# Designing a minibinder against a NUDIX hydrolase

The target is a NUDIX hydrolase from Alphaproteobacteria.

Target sequence: MASQETFVAQSGIIPYRNKGKDLEVLLITSVGSSRWILPKGHIEDGMSPRESATKEALEEAGVNGTVSTKKIGDYTYSKKEKKNGPIYKVDIYAMHVNFELEIWPEEGERRRKWMPIQEAIKSVNEKGLRSVIRHFSELMGK

Starting binder sequence: MDTLRDQRHFMVEVLGAWIASNSPKKRKKGHIVLLSFREKYAEEVKNDPELKAKVERYLASYQ

Predicted structure:
């Protein structure tokens, strides 16, 4: 039986910068599997998805900046190790990074790496996430 | 407005929340990271009394 919409709501950030005419995005590693992903987390009660995503970028990636007022896309994923586990839906906002901290809460638990956006697309294993990054590339004309 | 100063204050508030977490692991991590923050940004903390007060208060609150 197909389940009712039972998404666990999350939000996250695609952090970007312009390097000359080139577009770069910042990816981080997931804690468990060391896969390249975007900073993201559960949306806290009393916090908008945009606010929650901004907080996650600071905690997980040590960055902050100017965040889009509307999400630029979303994707779903599930954790393979959990049969019948929840499906997560991640709303993604774009952040033009103005600030990178060298000391942040999850430093040492996660790597972070700036990549040209086409390299980022190739580096991401999750199909939905790859599609969101590709869509962002198209929105930015790159 | 001083965007870098605001970011340092935001980070200290985030670390303070970690130090106050119900998770012993988060409390410890927040404390370690805030100590590193104070070292890395020592001059900025010295020159910003509000930031200095927050940093010292949150460090002192670690259990």
């Amino acid at each position: 039986m197909a389940s009712q919409e039972t998404f666990v709501a999350q939000s996250g950030i695609i952090p970007y910068r312009n390097k000359g005419k080139d577009l770069e995005v910042l990816l981080i590693t997931s804690v468990g599997s060391s896969r390249w992903i975007l900073p993201k987390g559960h949306i806290e009660d009393g916090m908008s998805p945009r606010e929650s995503a901004t907080k996650e970028a600071l905690e997980e990636a040590g960055v902050n900046g100017t965040v889009s007022t509307k999400k630029i896309g979303d994707y779903t994923y599930s954790k393979k190790e959990k049969k019948n586990g929840p499906i997560y839906k991640v709303d993604i906002y774009a952040m033009h990074v103005n600030f990178e901290l060298e000391i942040w809460p999850e430093e040492g638990e996660r790597r972070r790496k700036w990549m040209p956006i086409q390299e980022a697309i190739k580096s991401v294993n999750e199909k939905g996430l790859r599609s969101v990054i590709r869509h962002f590339s198209e929105l930015m004309g790159k | 407005m001083d965007t870098l100063r605001d970011q340092r204050h935001f980070m200290v508030e985030v670390l303070g929340a970690w130090i106050a977490s119900n998770s012993p692991k988060k409390r410890k991590k927040g404390h370690i990271v805030l100590l590193s923050f104070r070292e890395k940004y020592a001059e900025e903390v010295k020159n910003d009394p509000e930031l200095k007060a927050k940093v010292e208060r949150y460090l002192a609150s670690y259990q």

All structures and binding effects described here are computed predictions rather than laboratory measurements.

## Along the binder's first two helices

Candidate 1: With the starting design as the reference, what does D6→E in the binder's first helix do?

Result: Predicted affinity is essentially unchanged. The substitution keeps the negative charge and lengthens the side chain by one carbon, but neither version makes lasting contact with the target. The reference keeps D6.

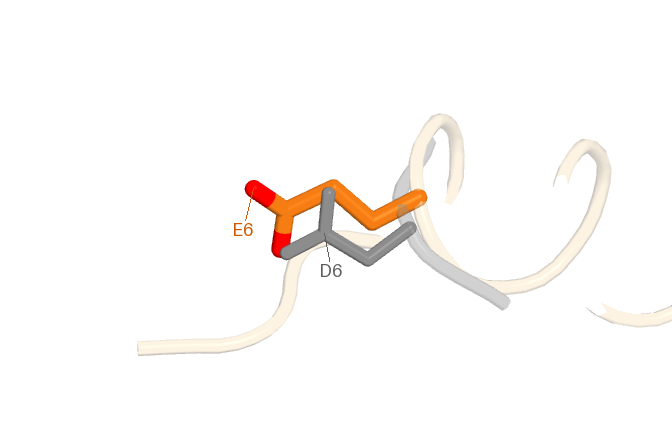
D6→E, with the old side chain in gray and the new in orange; target residues, blue in these close-ups, are too distant to appear here. Throughout, dashed lines are the polar contacts of just the one model drawn; the discussion ignores those that don't recur across predictions.

Candidate 2: What happens with L15→M in the first helix, plus K29→E and S36→D in the second?

Result: The candidate ranks worse. Binder L15 rests against target P105, whereas methionine only grazes target L101. Binder K29 gives up its hydrogen bond to the backbone of target E107, and the replacement glutamate lies against P105. Aspartate at position 36 loses the serine's contact with target I103, and the binder docks differently. Adding negative charge near a glutamate-rich target loop may be part of the problem.

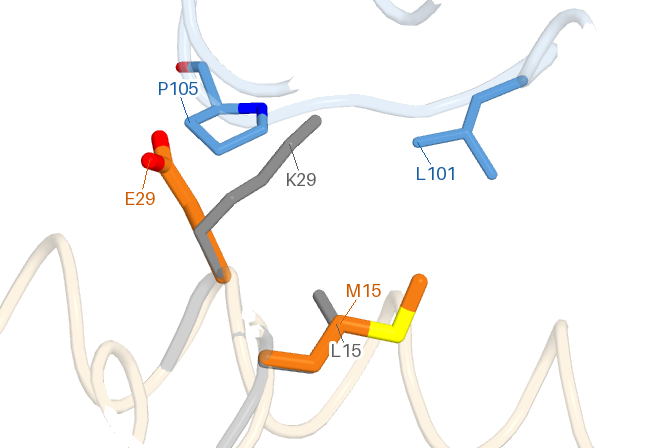
K29→E and L15→M near target L101 and P105, with the old binder superimposed on the new pose.

Candidate 3: How does the binder respond to L4→S and W18→F in the first helix, with K40→R in the second?

Result: Predicted affinity decreases. The small, polar serine loses the leucine's contact with target F99. Phenylalanine still meets target E59 and P105, but lacks the ring NH that lets tryptophan hydrogen-bond to E59. Arginine stays against target I103 and moves the salt bridge from target E102 to E107. New salt bridges from binder K26 to target E44 and E59 apparently do not make up for the losses.

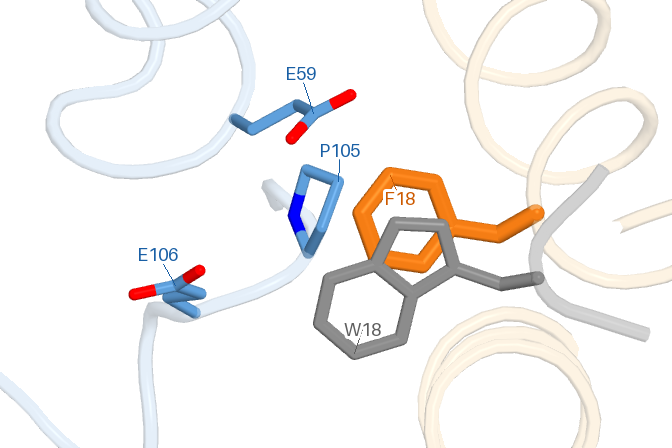
W18→F beside target E59, P105 and E106.

Candidate 4: What about L4→N, Q7→M and L15→S, all in the first helix?

Result: The combination is computed to be unfavorable. The polar replacements for the leucines let go of target F99 and P105. Binder Q7 hydrogen-bonds to target N64, while methionine merely brushes N64 and G65. The pose shifts, and binder M11 leaves target L101, W104 and P105 for N64 and F99. Both lost nonpolar contact and lost hydrogen bonding could contribute.

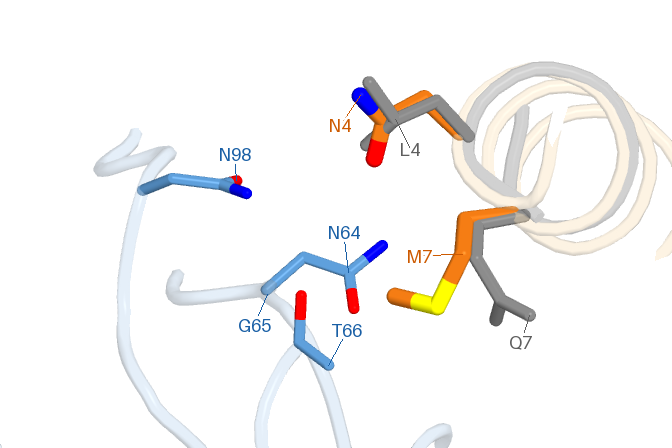
Q7→M and L4→N near target N64, G65, T66 and N98, with the old binder superimposed on the new pose.

## Around target L58, L101 and P105

Candidate 5: What follows from F10→M and V14→Y in the first helix, together with V33→Y in the second?

Result: There is a large predicted loss. In the reference, binder F10 and V14 lightly touch the surface around target L58, and binder V33 sits against target W104 and P105. The candidate cannot be placed reliably on the target, so there are no new contacts to show which substitution is responsible.

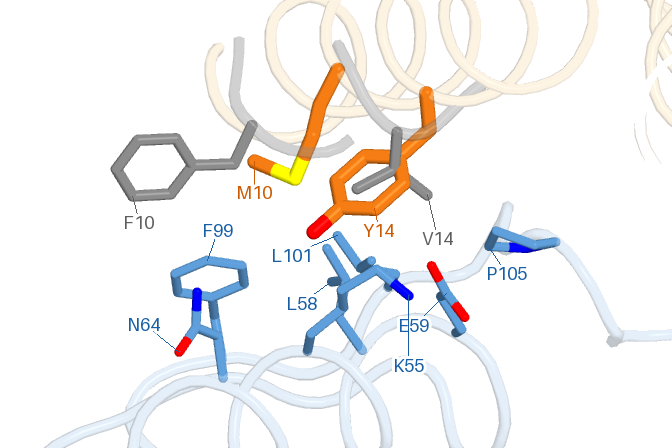
V14→Y and F10→M among target residues including K55, L58, E59 and N64.

Candidate 6: What does V33→W in the second helix do alone?

Result: There is a large predicted gain, and this candidate becomes the reference. Tryptophan keeps the valine's contacts with target W104 and P105 and also reaches L58 and L101. Its broad ring plausibly helps by spanning the nonpolar surface between the target's helix and loop.

The pose shifts too, which may account for some of the benefit. Binder L4 gains contact with target N98, while binder Q7 adds a backbone hydrogen bond to target N64 and contact with G65. In exchange, binder M11 leaves target W104 and P105, and binder W18 leaves target E106.

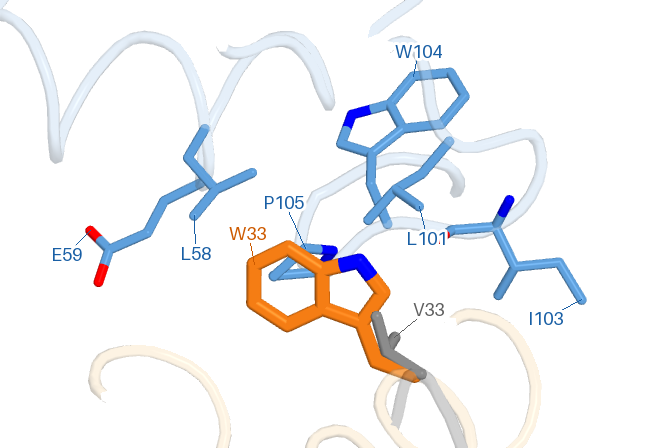
V33→W among target L58, L101, W104 and P105, with the old binder superimposed on the new pose.

Candidate 7: With W33 carried forward, how do R8→P, F10→V and M11→D in the first helix fare?

Result: The candidate ranks far worse. In the reference, binder R8 touches target F99, binder F10 covers target T54, K55 and L58, and binder M11 nestles among target L58, N64, F99 and L101. No dependable pose emerges after the substitutions. Each is a possible cause: proline disrupts helices, valine has less reach than phenylalanine, and aspartate brings charge into largely nonpolar surroundings.

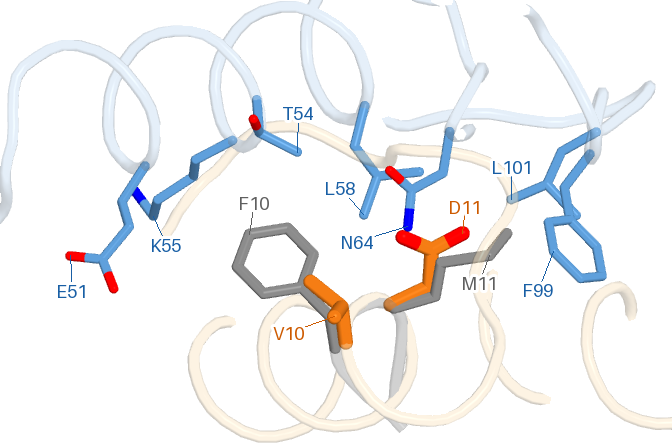
M11→D and F10→V superimposed on the reference pose, near target T54, K55, L58, F99 and L101.

Candidate 8: What is the effect of L4→A and R8→K in the first helix, with I32→R in the second?

Result: Predicted affinity decreases sharply. Binder L4 lies against target N98 and F99, but alanine hardly reaches F99. Lysine preserves position 8's contact with that ring, and arginine at position 32 meets target I103 more fully than isoleucine does. Losing the leucine's packing is a plausible cause, although it is not tested separately.

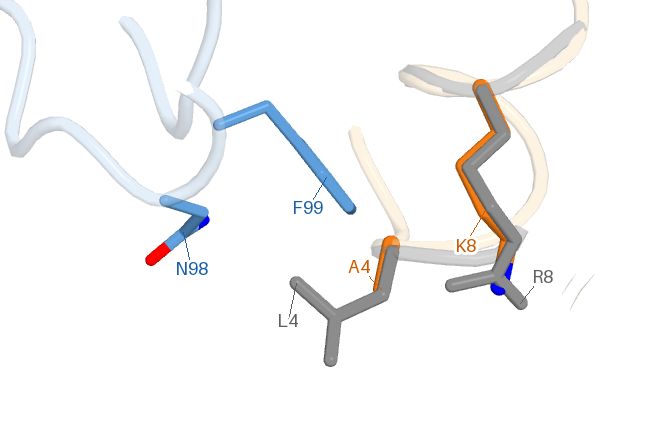
L4→A and R8→K beside target N98 and F99.

Candidate 9: Where does H31→Y in the second helix leave the design?

Result: The predicted effect is negative. Neither histidine nor the larger tyrosine touches the target consistently, so the contacts do not explain this outcome.

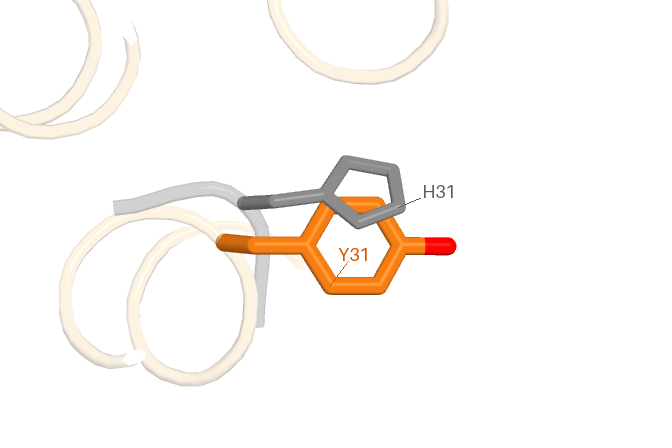
H31→Y, with no target residue near enough to be drawn.

Candidate 10: What comes of R8→F and M11→L in the first helix, combined with W33→F in the second?

Result: The set is computed to be strongly unfavorable. Binder position 8 still touches target F99. The branched leucine at position 11 keeps target L58 and L101 but loses N64 and F99. Phenylalanine at position 33 keeps target W104 and P105, trading L58 and L101 for I103. Binder Y41 also loses its hydrogen bond to the backbone of target E100. All the replacements are hydrophobic, which suggests that shape matters here as well as nonpolar character.

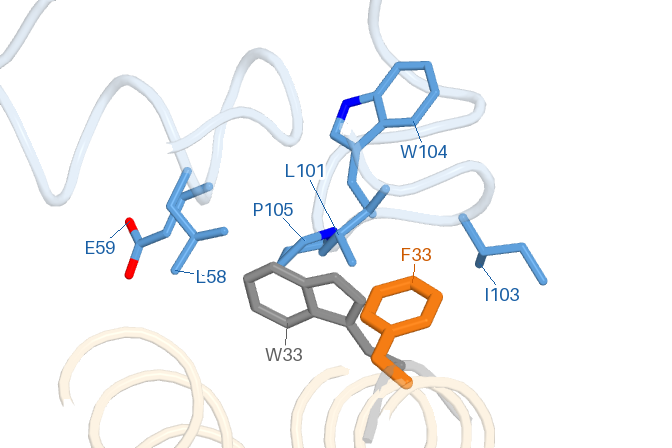
W33→F among target L58, L101, I103, W104 and P105.

Candidate 11: How does D6→E in the first helix behave now that the reference carries W33?

Result: It ranks about level with the reference. As in the starting design, neither acidic side chain engages the target steadily, and D6 stays.

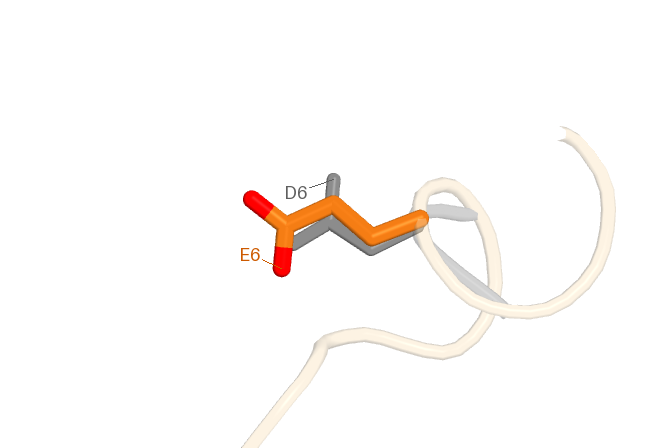
D6→E, with no target residue within drawing distance.

Candidate 12: What if the only substitution is W33→R in the second helix?

Result: The predicted loss is large. Arginine abandons the tryptophan's contacts with target L58, L101, W104 and P105 and forms a salt bridge with target E109, with the binder in a different pose. A charged side chain appears poorly suited to this nonpolar patch, and the new ion pair does not compensate.

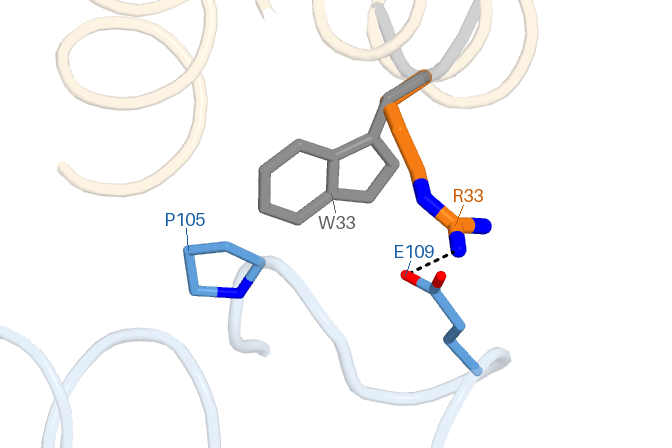
W33→R near target P105 and E109, with the old binder superimposed on the new pose.

Candidate 13: How do D2→E in the binder's N-terminal loop and F10→M and M11→R in its first helix compare with the reference?

Result: The predicted effect is strongly negative. Binder D2 only skims target R50 and T66, whereas binder F10 and M11 both press against target L58 and its neighbors. The candidate's placement is too uncertain to read contacts from. As in candidate 7, a charge at position 11 may be costly, but both candidates also replace F10.

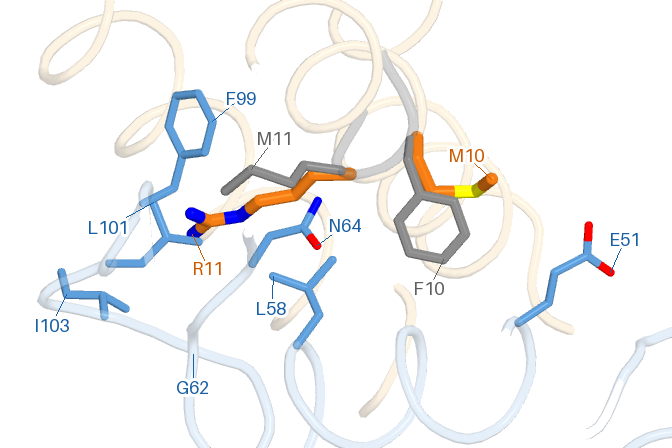
M11→R and F10→M superimposed on the reference pose, near target L58, N64, F99 and L101.

## Target E59 and the strands around F99

Candidate 14: What does W18→Y in the first helix change?

Result: Predicted affinity decreases steeply. Binder W18 hydrogen-bonds to target E59 while lying against both E59 and P105. With tyrosine, no trustworthy pose is found. Tyrosine is also aromatic and can donate a hydrogen bond, so the likely difference is geometry: tryptophan offers a wider ring and holds its donor in another place.

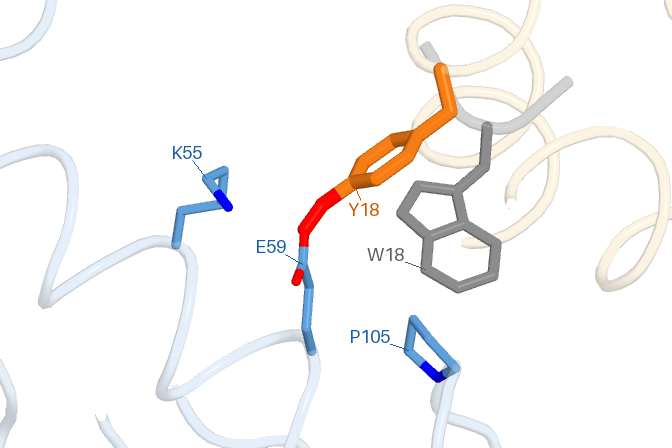
W18→Y beside target K55, E59 and P105.

Candidate 15: What happens with L4→I and R8→L in the first helix, plus S61→E in the third?

Result: The predicted effect is roughly neutral, and the reference stands. Isoleucine preserves the contacts with target N98 and F99, and leucine at position 8 meets F99 as arginine does. Binder position 61 has no lasting target contact in either form. Position 4 seems to accept another nonpolar side chain of similar size.

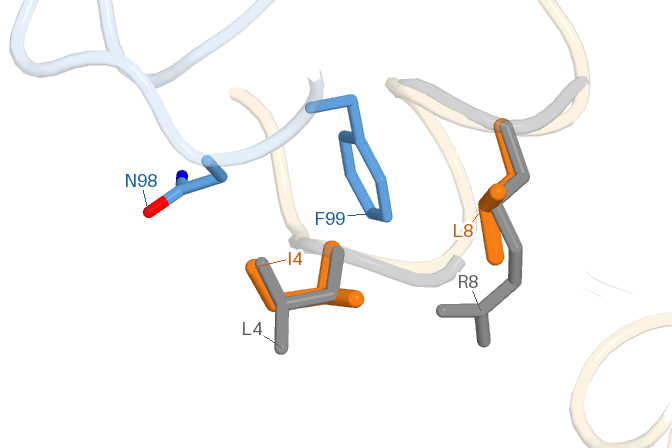
L4→I and R8→L beside target N98 and F99.

Candidate 16: How does the design fare with Q7→F and W18→Y in the first helix and Y41→F in the second?

Result: It ranks far worse. Binder Q7 makes hydrogen bonds with target N64, G65, T66 and N98, binder W18 with target E59, and binder Y41 with the backbone of target E100. Phenylalanine side chains cannot supply such bonds, and the candidate has no reliable docking arrangement. Since W18→Y alone already brings a large predicted loss, this says little about the other two substitutions.

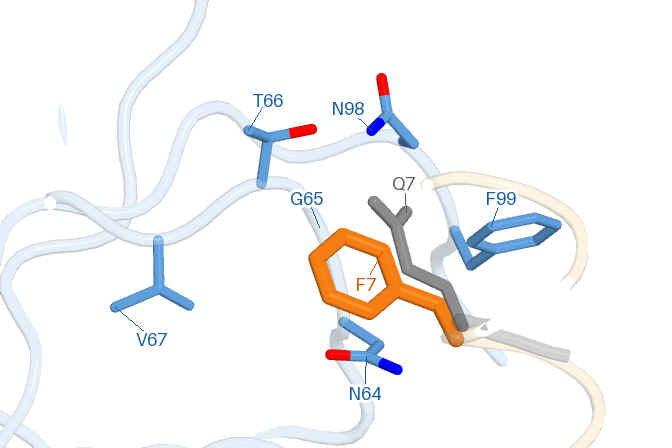
Q7→F superimposed on the reference pose, near target N64, G65, T66 and N98.

Candidate 17: What does Y41→F in the second helix do by itself?

Result: It is computed to be highly unfavorable. Removing the tyrosine's hydroxyl eliminates the hydrogen bond to the backbone of target E100. The ring still touches target F99 but no longer L101. The effects spread: binder L4 loses target N98 and F99, and binder Q7 also loses F99, although binder K40 gains contact with it. The hydroxyl may therefore help seat both helices against this strand.

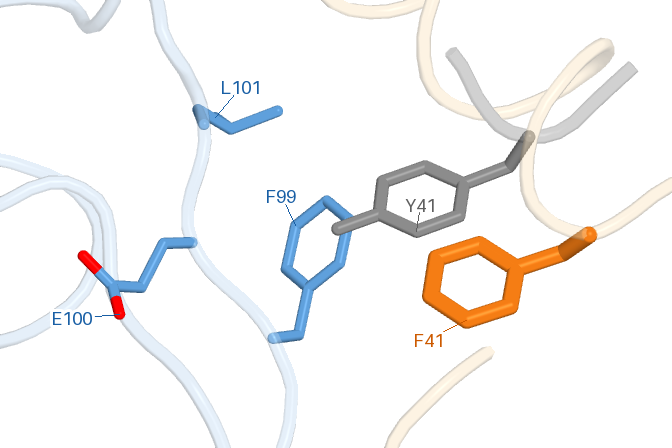
Y41→F beside target F99, E100 and L101.

## From the target's I103 loop to its N64 strand

Candidate 18: What follows from R8→L in the first helix, with P24→E and W33→V in the second?

Result: Predicted affinity increases, and all three substitutions enter the reference. Binder L8 maintains contact with target F99. The restored valine at position 33 gives up target L58 and L101 and settles against I103, W104 and P105. Nearby, binder I32 now rests on target I103, while binder K29 meets target P105 and switches its salt bridge from E109 to E107.

Binder position 24 has no stable target contact before or after, though replacing proline could alter how the second helix sits. A closer fit along the target loop may offset the smaller side chain at position 33, but no single substitution can be credited.

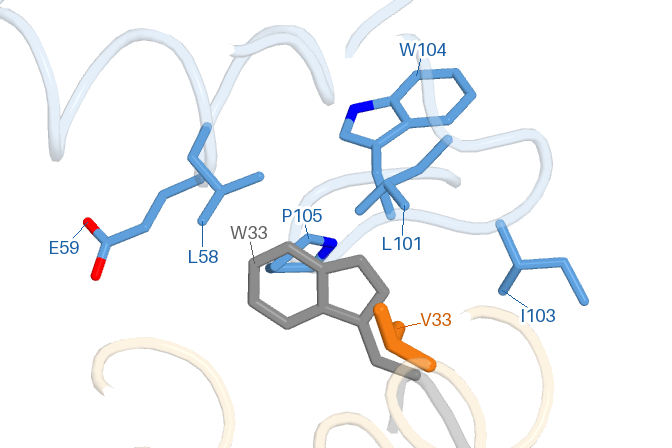
W33→V among target L58, L101, I103, W104 and P105.

Candidate 19: What is the effect of Q7→Y, L8→D and V14→Y in the first helix?

Result: The combination brings a large predicted loss. Tyrosine at position 7 hydrogen-bonds to target R50 and the backbone of V67, but loses the glutamine's bonds to G65, T66 and N98. Aspartate puts a charge against target F99. Tyrosine at position 14 gains a hydrogen bond to target E59 while losing L58. Binder L4, M11 and L15 also part from target F99, L101 and P105, respectively. The new polar contacts seem a poor trade for the packing and bonds they displace.

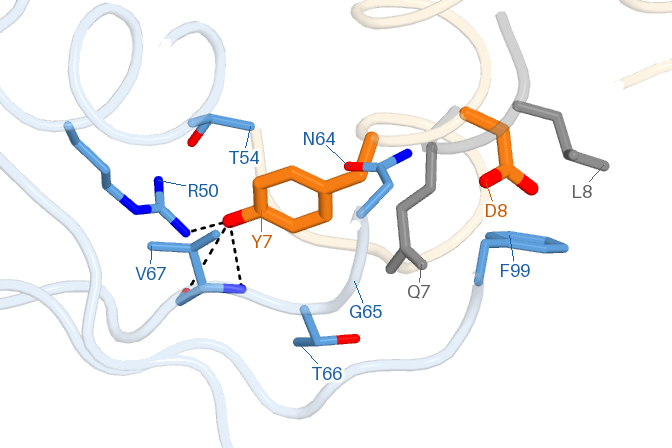
Q7→Y and L8→D near target R50, N64, G65, T66, V67 and F99.

## The whole interface

The best design is candidate 18, which ranks far better than the start and has a confidently predicted interface.

Final binder sequence: MDTLRDQLHFMVEVLGAWIASNSEKKRKKGHIVLLSFREKYAEEVKNDPELKAKVERYLASYQ

Because position 33 returns to valine, only R8→L and P24→E separate it from the starting design. The overall predicted gain belongs to that pair, as neither is tested alone.

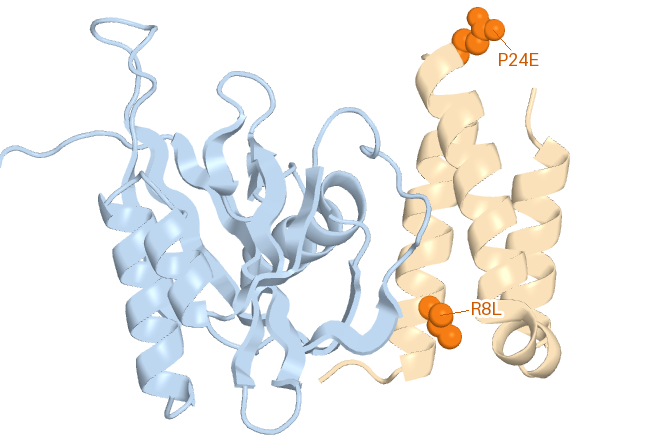
The final complex, with the target in pale blue, the binder in pale orange and the side chains from R8→L and P24→E as orange spheres.

The predictions favor a binder that covers the target's nonpolar surface with well-fitted side chains. Target F99 suits a sizable aliphatic residue at binder position 4, leucine or apparently isoleucine, with leucine beside it at position 8. Binder M11 spans target L58, F99 and L101, while binder F10 and V14 line the target helix. Binder L15, I32 and V33 cover the target loop from I103 to P105. Position 33 can be valine or tryptophan, depending on the rest of the sequence.

They also favor precisely placed polar groups around that surface: binder W18 bonding to target E59, binder Y41 to the backbone of target E100, binder Q7 to the target's strands, and binder K29 pairing with target E107. The evidence is clearest for W18 and Y41, where even a conservative single substitution causes a large predicted loss.

The predictions argue against swapping those two aromatics for their near relatives, or putting arginine at position 33. Less directly, because these substitutions come in groups, they argue against small or polar residues at binder positions 4 and 15, replacing Q7, proline at position 8, charge at position 11, and acidic side chains facing the target's glutamate-rich loop.